# Fitting a helical minibinder to an OB-fold protein

A tyrosine sits on a loop at one side of this binding site, offering both an aromatic ring to lean on and a hydroxyl to hydrogen bond with. Beside it lie strands rich in nonpolar side chains. The target is a Zn-ribbon domain-containing OB-fold protein from Bacillales, and the binder is a 94-residue minibinder that meets it mainly through helices 1 and 3.

Target sequence: MEALKILPTPTIETQIFWDACQQEKLLVQQCKECEHVQFYPRLMCTNCSSREVGWIESSGFAKVVTYTIVHRPILPAYQKEAPYILAVVQLEEGPTMMTNIVNCNHDSIKCGLQVKVLFQDWEKGFLVPVFEPI

Starting binder: ASISEIIEALAQIFKYGIRPNDLEQYIEYLEELFEEARRQPFDPRALAIFIEVGIDHVEAQYPLGNRQVRRLLRLLREFLRELREEIERQRRRA

Predicted structure:
């Protein structure tokens, strides 16, 4: 019974992000020229194309934008975790990200729910960000 | 196929990653799910949000020089356009 999860493959753009996750820090990028905040790491600002993009630590507070409850995961490695909540959240700093909501009664999940990041062992000690109700 | 199945398939890229050798099969699976969605009534708003975030993830995390990555983005963008048209049609009927 095959159950191995695929770990993220860091790139030049994402290595800093994943390293911070191992220290339980959620990083986002902020443009030094226009102050735009973006989540998915890139070498330049998605708003003004400046290459002067820095890293800042997110507060980890967010709200649920939309969600679904997954009962029959596609991958066998995740079948024992079902049912689980898959969501898009909007970070306090502005950007959105796709994540899981954990420690949440499925009857309590709703759009607008206030949540905070925590770091979960994905596979063999590799920490990934998930969110839980405040 | 349910909306939840489509969203889970999209999450496979975001949460789990897809090996380059598996991209073709994944794209074919998404095409089948999207065809099923087109044949059934559904609320397009949640799905559109998940696809928007998924496109952003793919653009940030996958090599755009890869032909299958470009094919995936075309599939996602086309379906998103259809969802936005359906959202607008629903607005005009209200």

All structures here are computed, and the effect of each edit is likewise predicted rather than measured. Each trial edits the parent sequence, the best design so far. Target residues are always marked as such; the others belong to the binder.

## Along the two contact helices

Problem 1: What does V53E+H57F do on helix 3?

Solution: Computed binding goes up sharply, and both edits enter the parent sequence. E53 keeps valine's contacts with target Y40, V88 and M98, and adds hydrogen bonds to target Y40, T96 and the M97 backbone. F57 rests against target Y40, as histidine did. Either the new bonds or the less polar ring could explain the gain.

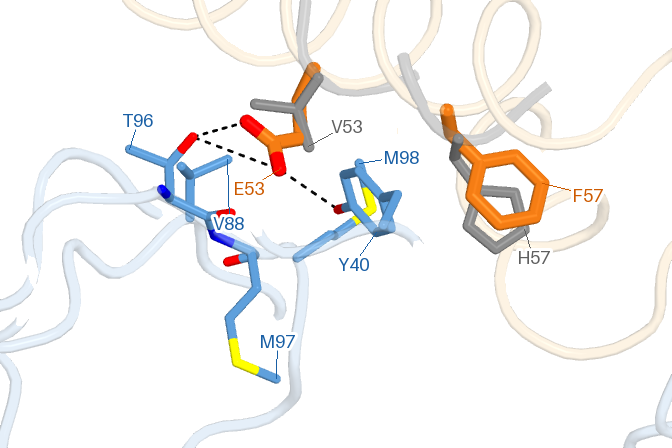
V53E+H57F beside target Y40, V88, T96, M97 and M98, with old side chains gray, new ones orange and target residues blue. In every panel, a dashed line is a polar contact in that particular model; a bond that most other predictions lack is treated as absent in the text.

Problem 2: How does Y16F+A60G, one edit on each helix, fare?

Solution: It scores below the parent sequence. F16 still touches target I6, L75 and Y78 but lacks the hydroxyl that bonded to the last of these. G60 gives up alanine's packing against target Y40 and R42. Either loss could matter.

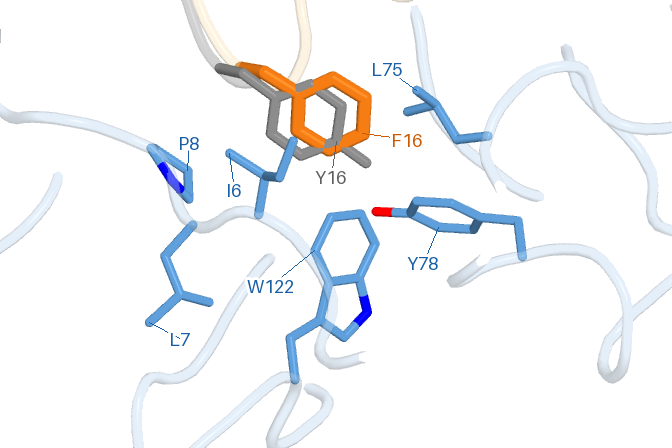
Y16F with target I6, L75 and Y78.

Problem 3: What happens with F14L+F50R, replacing a phenylalanine on each helix?

Solution: The calculation strongly disfavors it and cannot place the binder reliably. F14 lay against target Y40 and M98, while F50 covered a strand patch including target Y67, L86, V88 and M98. Burying arginine's charge there is a plausible cause, though the edits are not separated.

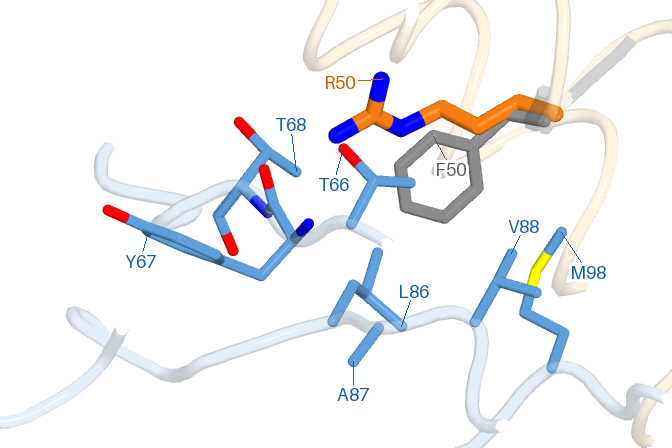
F50R laid onto the earlier design's pose, with target Y67, L86, V88 and M98.

Problem 4: And Q12F+K15R on helix 1?

Solution: This pair scores above the parent sequence and is carried forward. F12 takes over glutamine's contact with target L75, a natural partner for a nonpolar ring. R15 keeps lysine's hydrogen bond to target N100 and contact with target W122, and also reaches target Y78. Either edit may be responsible.

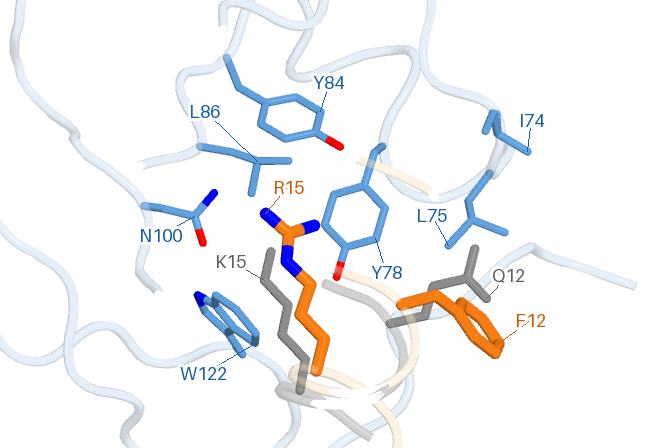
Q12F+K15R with target L75, Y78, N100 and W122.

Problem 5: What does adding a hydroxyl through A60S do on helix 3?

Solution: Computed binding goes down. Serine touches target Y40 and R42 just as alanine does, so the contacts offer no explanation. Its greater polarity or weaker helix preference may be the cost.

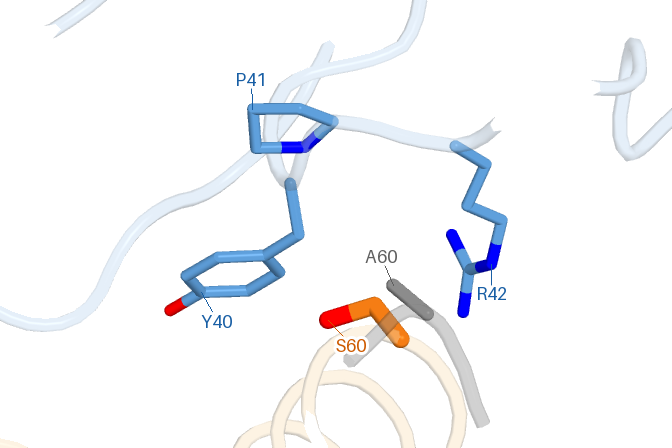
A60S with target Y40, P41 and R42.

Problem 6: What about I3P+E53V, on helices 1 and 3?

Solution: The pair is disfavored by the calculation. V53 loses glutamate's hydrogen bonds while retaining most of its packing. Position 3 has no lasting target contact either way, but proline could alter the start of helix 1, so the cause remains open.

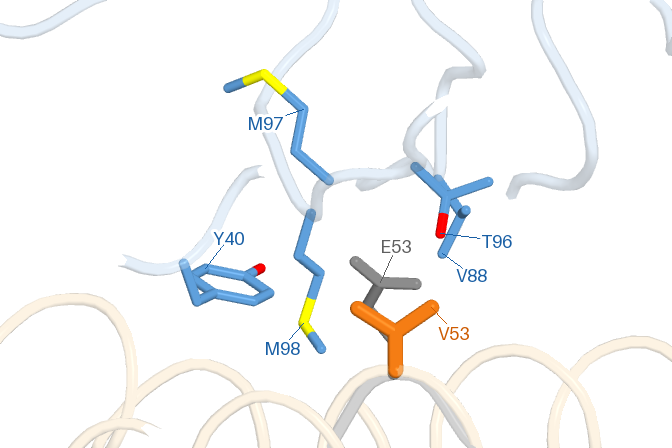
E53V with target Y40, T96 and M97.

## The loops flanking the strands

Problem 7: How does E8L on helix 1 compare?

Solution: It scores far below the parent sequence. Leucine keeps the contacts with target P73 and I74 and adds target V70, but cannot make glutamate's hydrogen bonds to target Y84 and the I74 backbone. F14 also loses touch with target Y40. Extra nonpolar contact apparently cannot replace those bonds.

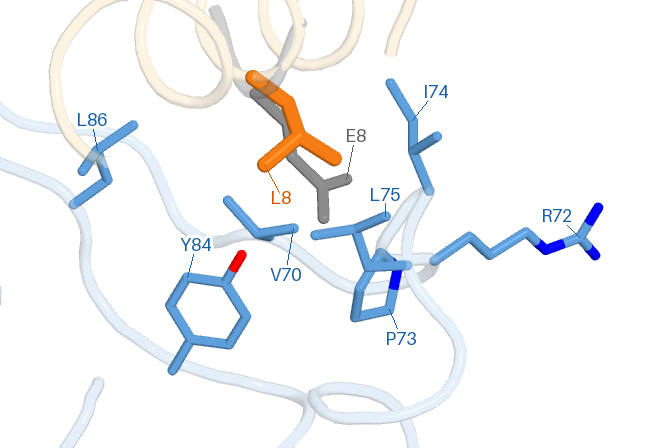
E8L with target V70, P73, I74 and Y84.

Problem 8: What follows from reversing a helix 1 charge with E5R?

Solution: Computed binding is about the same, and the parent sequence stays. E5 only grazes target I74. R5 sits near the positive target R72 without evident penalty, perhaps because this edge is open to water.

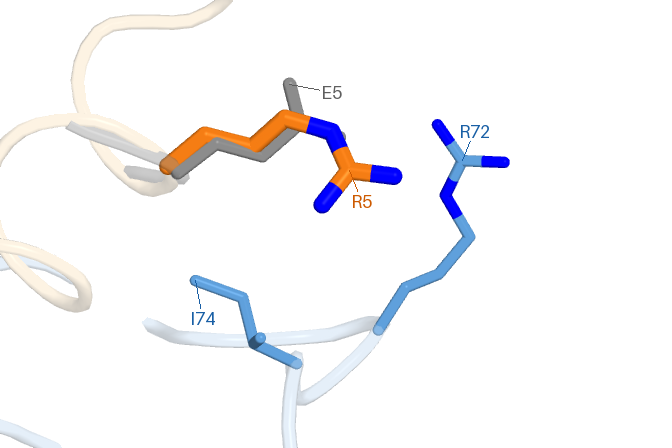
E5R with target R72 and I74.

Problem 9: What is the effect of S4Y+Q61L, on helices 1 and 3?

Solution: Computed binding goes down steeply. Y4 settles against target T68, which serine only brushed. L61 trades glutamine's hydrogen bond to the target P41 backbone for contact with target T14, and the salt bridge to target R42 passes from D56 to E59. The lost bond or tyrosine's bulk may be shifting the fit.

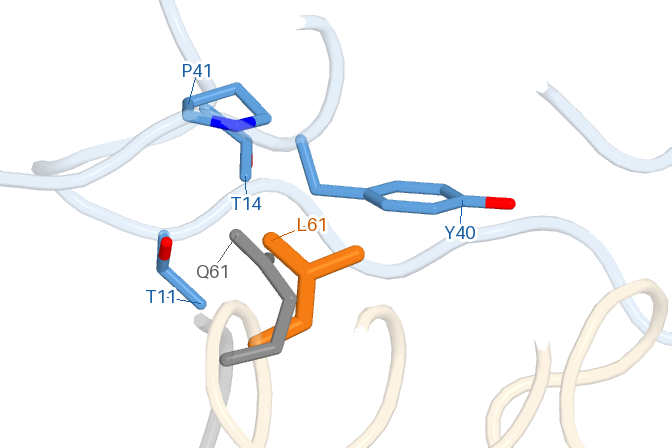
Q61L with target T11, T14, Y40 and P41.

## Around the target's Y40 and M98

Problem 10: How does a smaller side chain, F14V, fare on helix 1?

Solution: It is favored by the calculation and joins the parent sequence. Valine still reaches target Y40 and M98. Elsewhere, E8, F12 and Y16 gain contacts with target V70, I6 and L7 respectively, while Y16 leaves target L75 and D56 loses a backbone hydrogen bond to target R42. Less bulk may let helix 1 settle more comfortably.

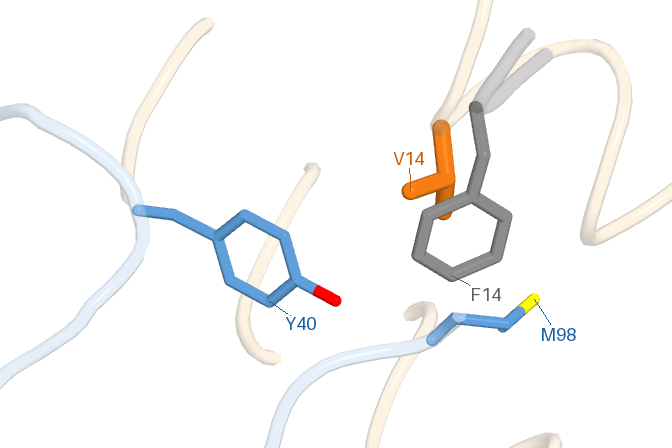
F14V with target Y40 and M98.

Problem 11: What does E53V do alone on helix 3?

Solution: It scores about level, so E53 stays. The hydrogen bonds to target Y40, T96 and M97 vanish, but valine still lies against target Y40, V88, M97 and M98. In this parent sequence, packing seems sufficient. That hints at roles for H57F and I3P in the earlier pairs, although the surrounding sequence has changed.

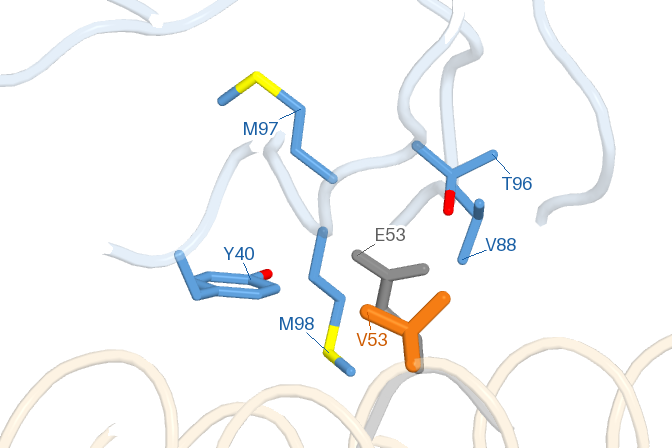
E53V with target Y40, V88, T96, M97 and M98.

Problem 12: Where does R15Q+F57H, on helices 1 and 3, land?

Solution: It scores far below the parent sequence. Q15 bonds to the target M98 backbone but gives up target N100 and W122. H57 still meets target Y40, with a more polar ring, while E5, E8 and V14 each lose some packing. Either edit could drive the drop.

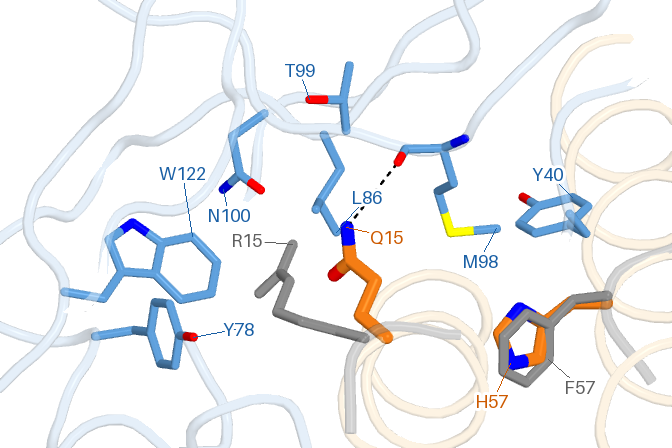
R15Q+F57H with target Y40, M98, N100 and W122.

## The rim of the interface

Problem 13: What comes of L10R+Y29W, on helices 1 and 2?

Solution: The calculation disfavors it. W29 makes fuller contact with target I74 than tyrosine did, but R10 loses leucine's light touch on target M98, and R15 loses its bond to target N100. Arginine might disturb the binder's own packing, though neither edit is isolated.

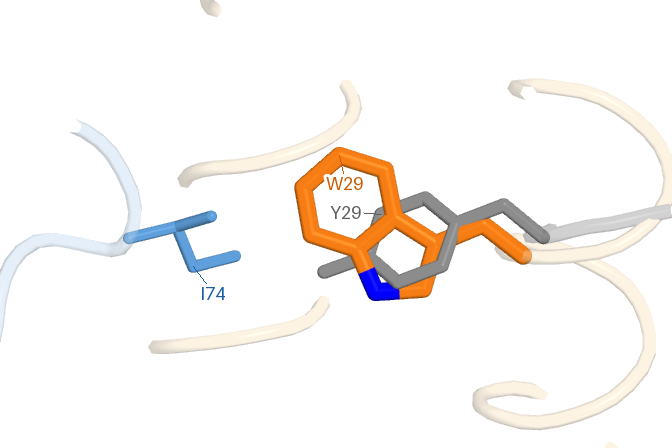
Y29W with target I74.

Problem 14: How about I13L+A46P, on helices 1 and 3?

Solution: Computed binding hardly moves, and neither edit is kept. Position 13 has no consistent target partner, and position 46 only skims target T66 and Y67 before and after, which may explain the tolerance.

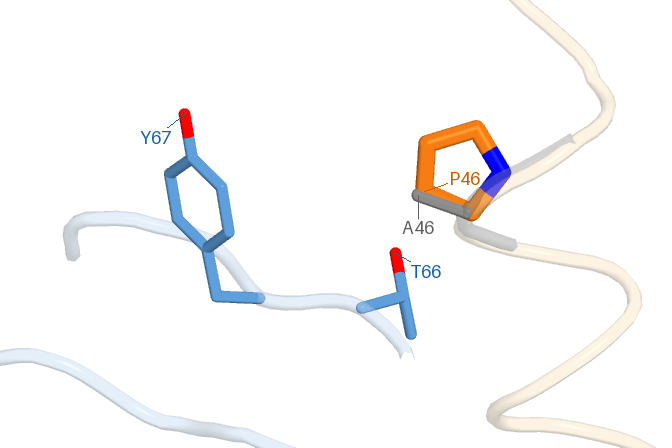
A46P with target T66 and Y67.

Problem 15: What happens when A60Y puts a ring on helix 3?

Solution: It is strongly disfavored by the calculation. Tyrosine keeps contact with target R42 and reaches target T46, but loses alanine's contact with target Y40. The ring probably cannot fit where the methyl group sat.

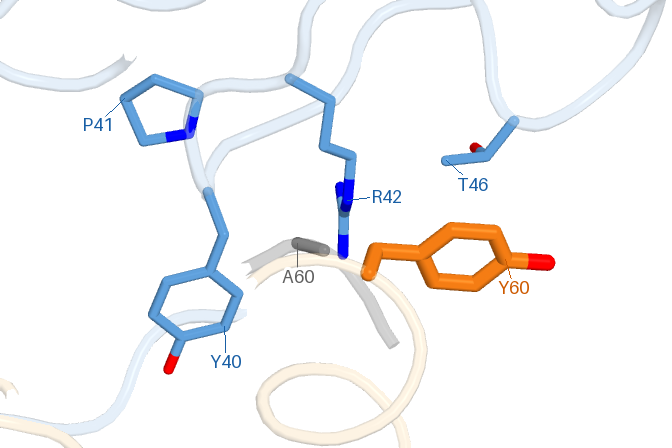
A60Y with target Y40, R42 and T46.

Problem 16: How does E5R fare now that helix 1 carries V14?

Solution: Again it scores about the same and is not kept. Both side chains rest against target I74, suggesting that this contact depends little on charge.

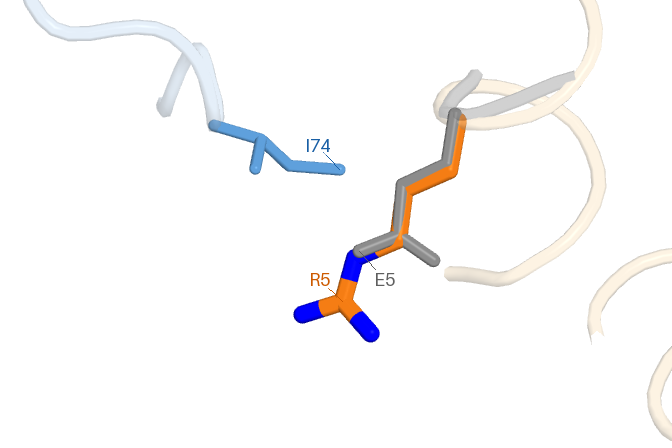
E5R with target I74.

## Across the binding face

Problem 17: What do two charge reversals, R15D+E53K, do on helices 1 and 3?

Solution: Computed binding goes down. The shorter D15 touches target W122 but makes no bond to target N100. K53 bonds to target T96 but no longer to target Y40 or M97. Since valine is tolerated at 53, R15D is a reasonable suspect, though lysine's charge could also cost something.

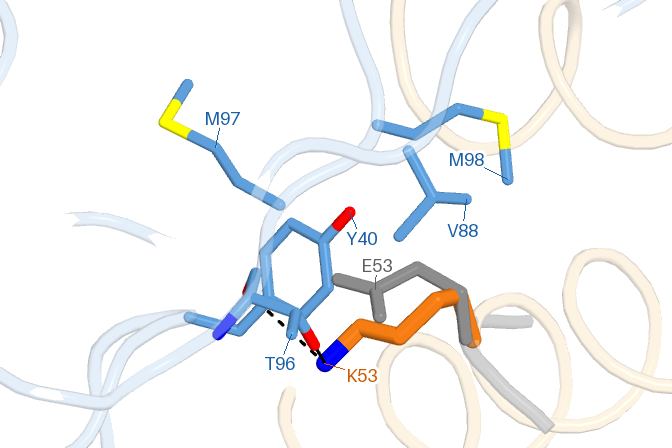
E53K with target Y40, V88, T96 and M97.

Problem 18: And Y16K+A60V, on the same two helices?

Solution: The pair scores below the parent sequence. K16 makes new hydrogen bonds to target L7 and T9 but loses tyrosine's bonds to target I6 and Y78 and its packing against target L7 and P8. V60 adds contact with target T46, while D56 loses target Y40 and its salt bridge to target R42. The missing ring or crowding by valine could be responsible.

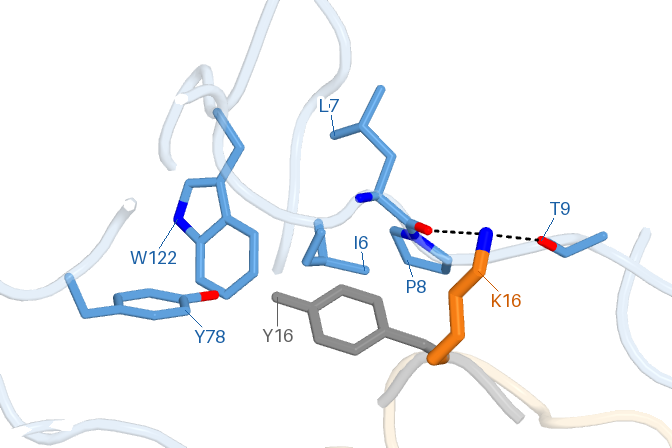
Y16K with target I6, L7, P8, T9 and Y78.

Problem 19: What does A46P do by itself?

Solution: Computed binding is essentially unchanged, and the parent sequence stands. Like alanine, proline only brushes target T66 and Y67. It probably fits because it sits early in helix 3, where proline is least disruptive.

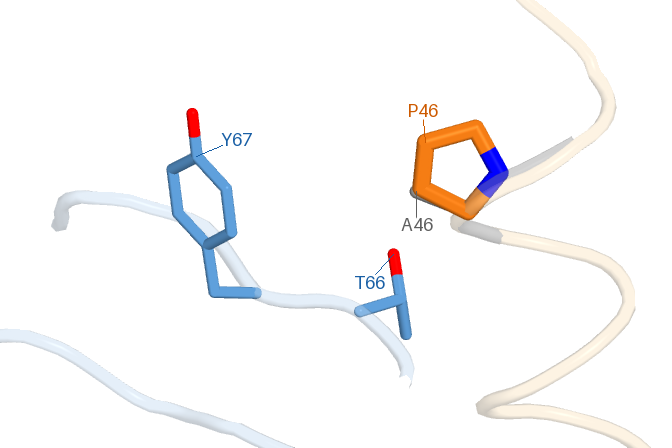
A46P beside target T66 and Y67.

## The whole interface

The best design comes from trial 10, carries Q12F+F14V+K15R+V53E+H57F, and scores far above the start, with a confidently predicted interface.

Final binder: ASISEIIEALAFIVRYGIRPNDLEQYIEYLEELFEEARRQPFDPRALAIFIEEGIDFVEAQYPLGNRQVRRLLRLLREFLRELREEIERQRRRA

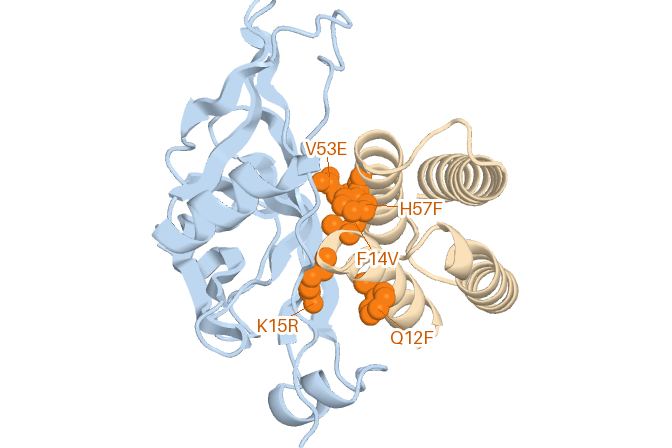
The final complex, with the target pale blue, the binder pale orange and side chains that differ from the start as orange spheres.

The predictions favor a nonpolar center, with I7, A11, I49 and F50 covering the target's strands, although none of these is edited alone. Around target Y40, they favor valine over phenylalanine at 14 and alanine over serine or tyrosine at 60. Position 53 accepts glutamate or valine in the final design. Paired edits give less certain support to phenylalanine at 12 and 57.

Around that center, the predictions favor well-placed hydrogen bonds. The clearest case is E8, reaching target Y84 and the I74 backbone. Paired edits also point to R15 at target N100, Y16 at target Y78 and Q61 at the target P41 backbone, while positions 5 and 46 tolerate the edits tried. For predicted binding, the things to avoid are a nonpolar replacement for E8, bulk at 60 and, probably, a charge in place of F50.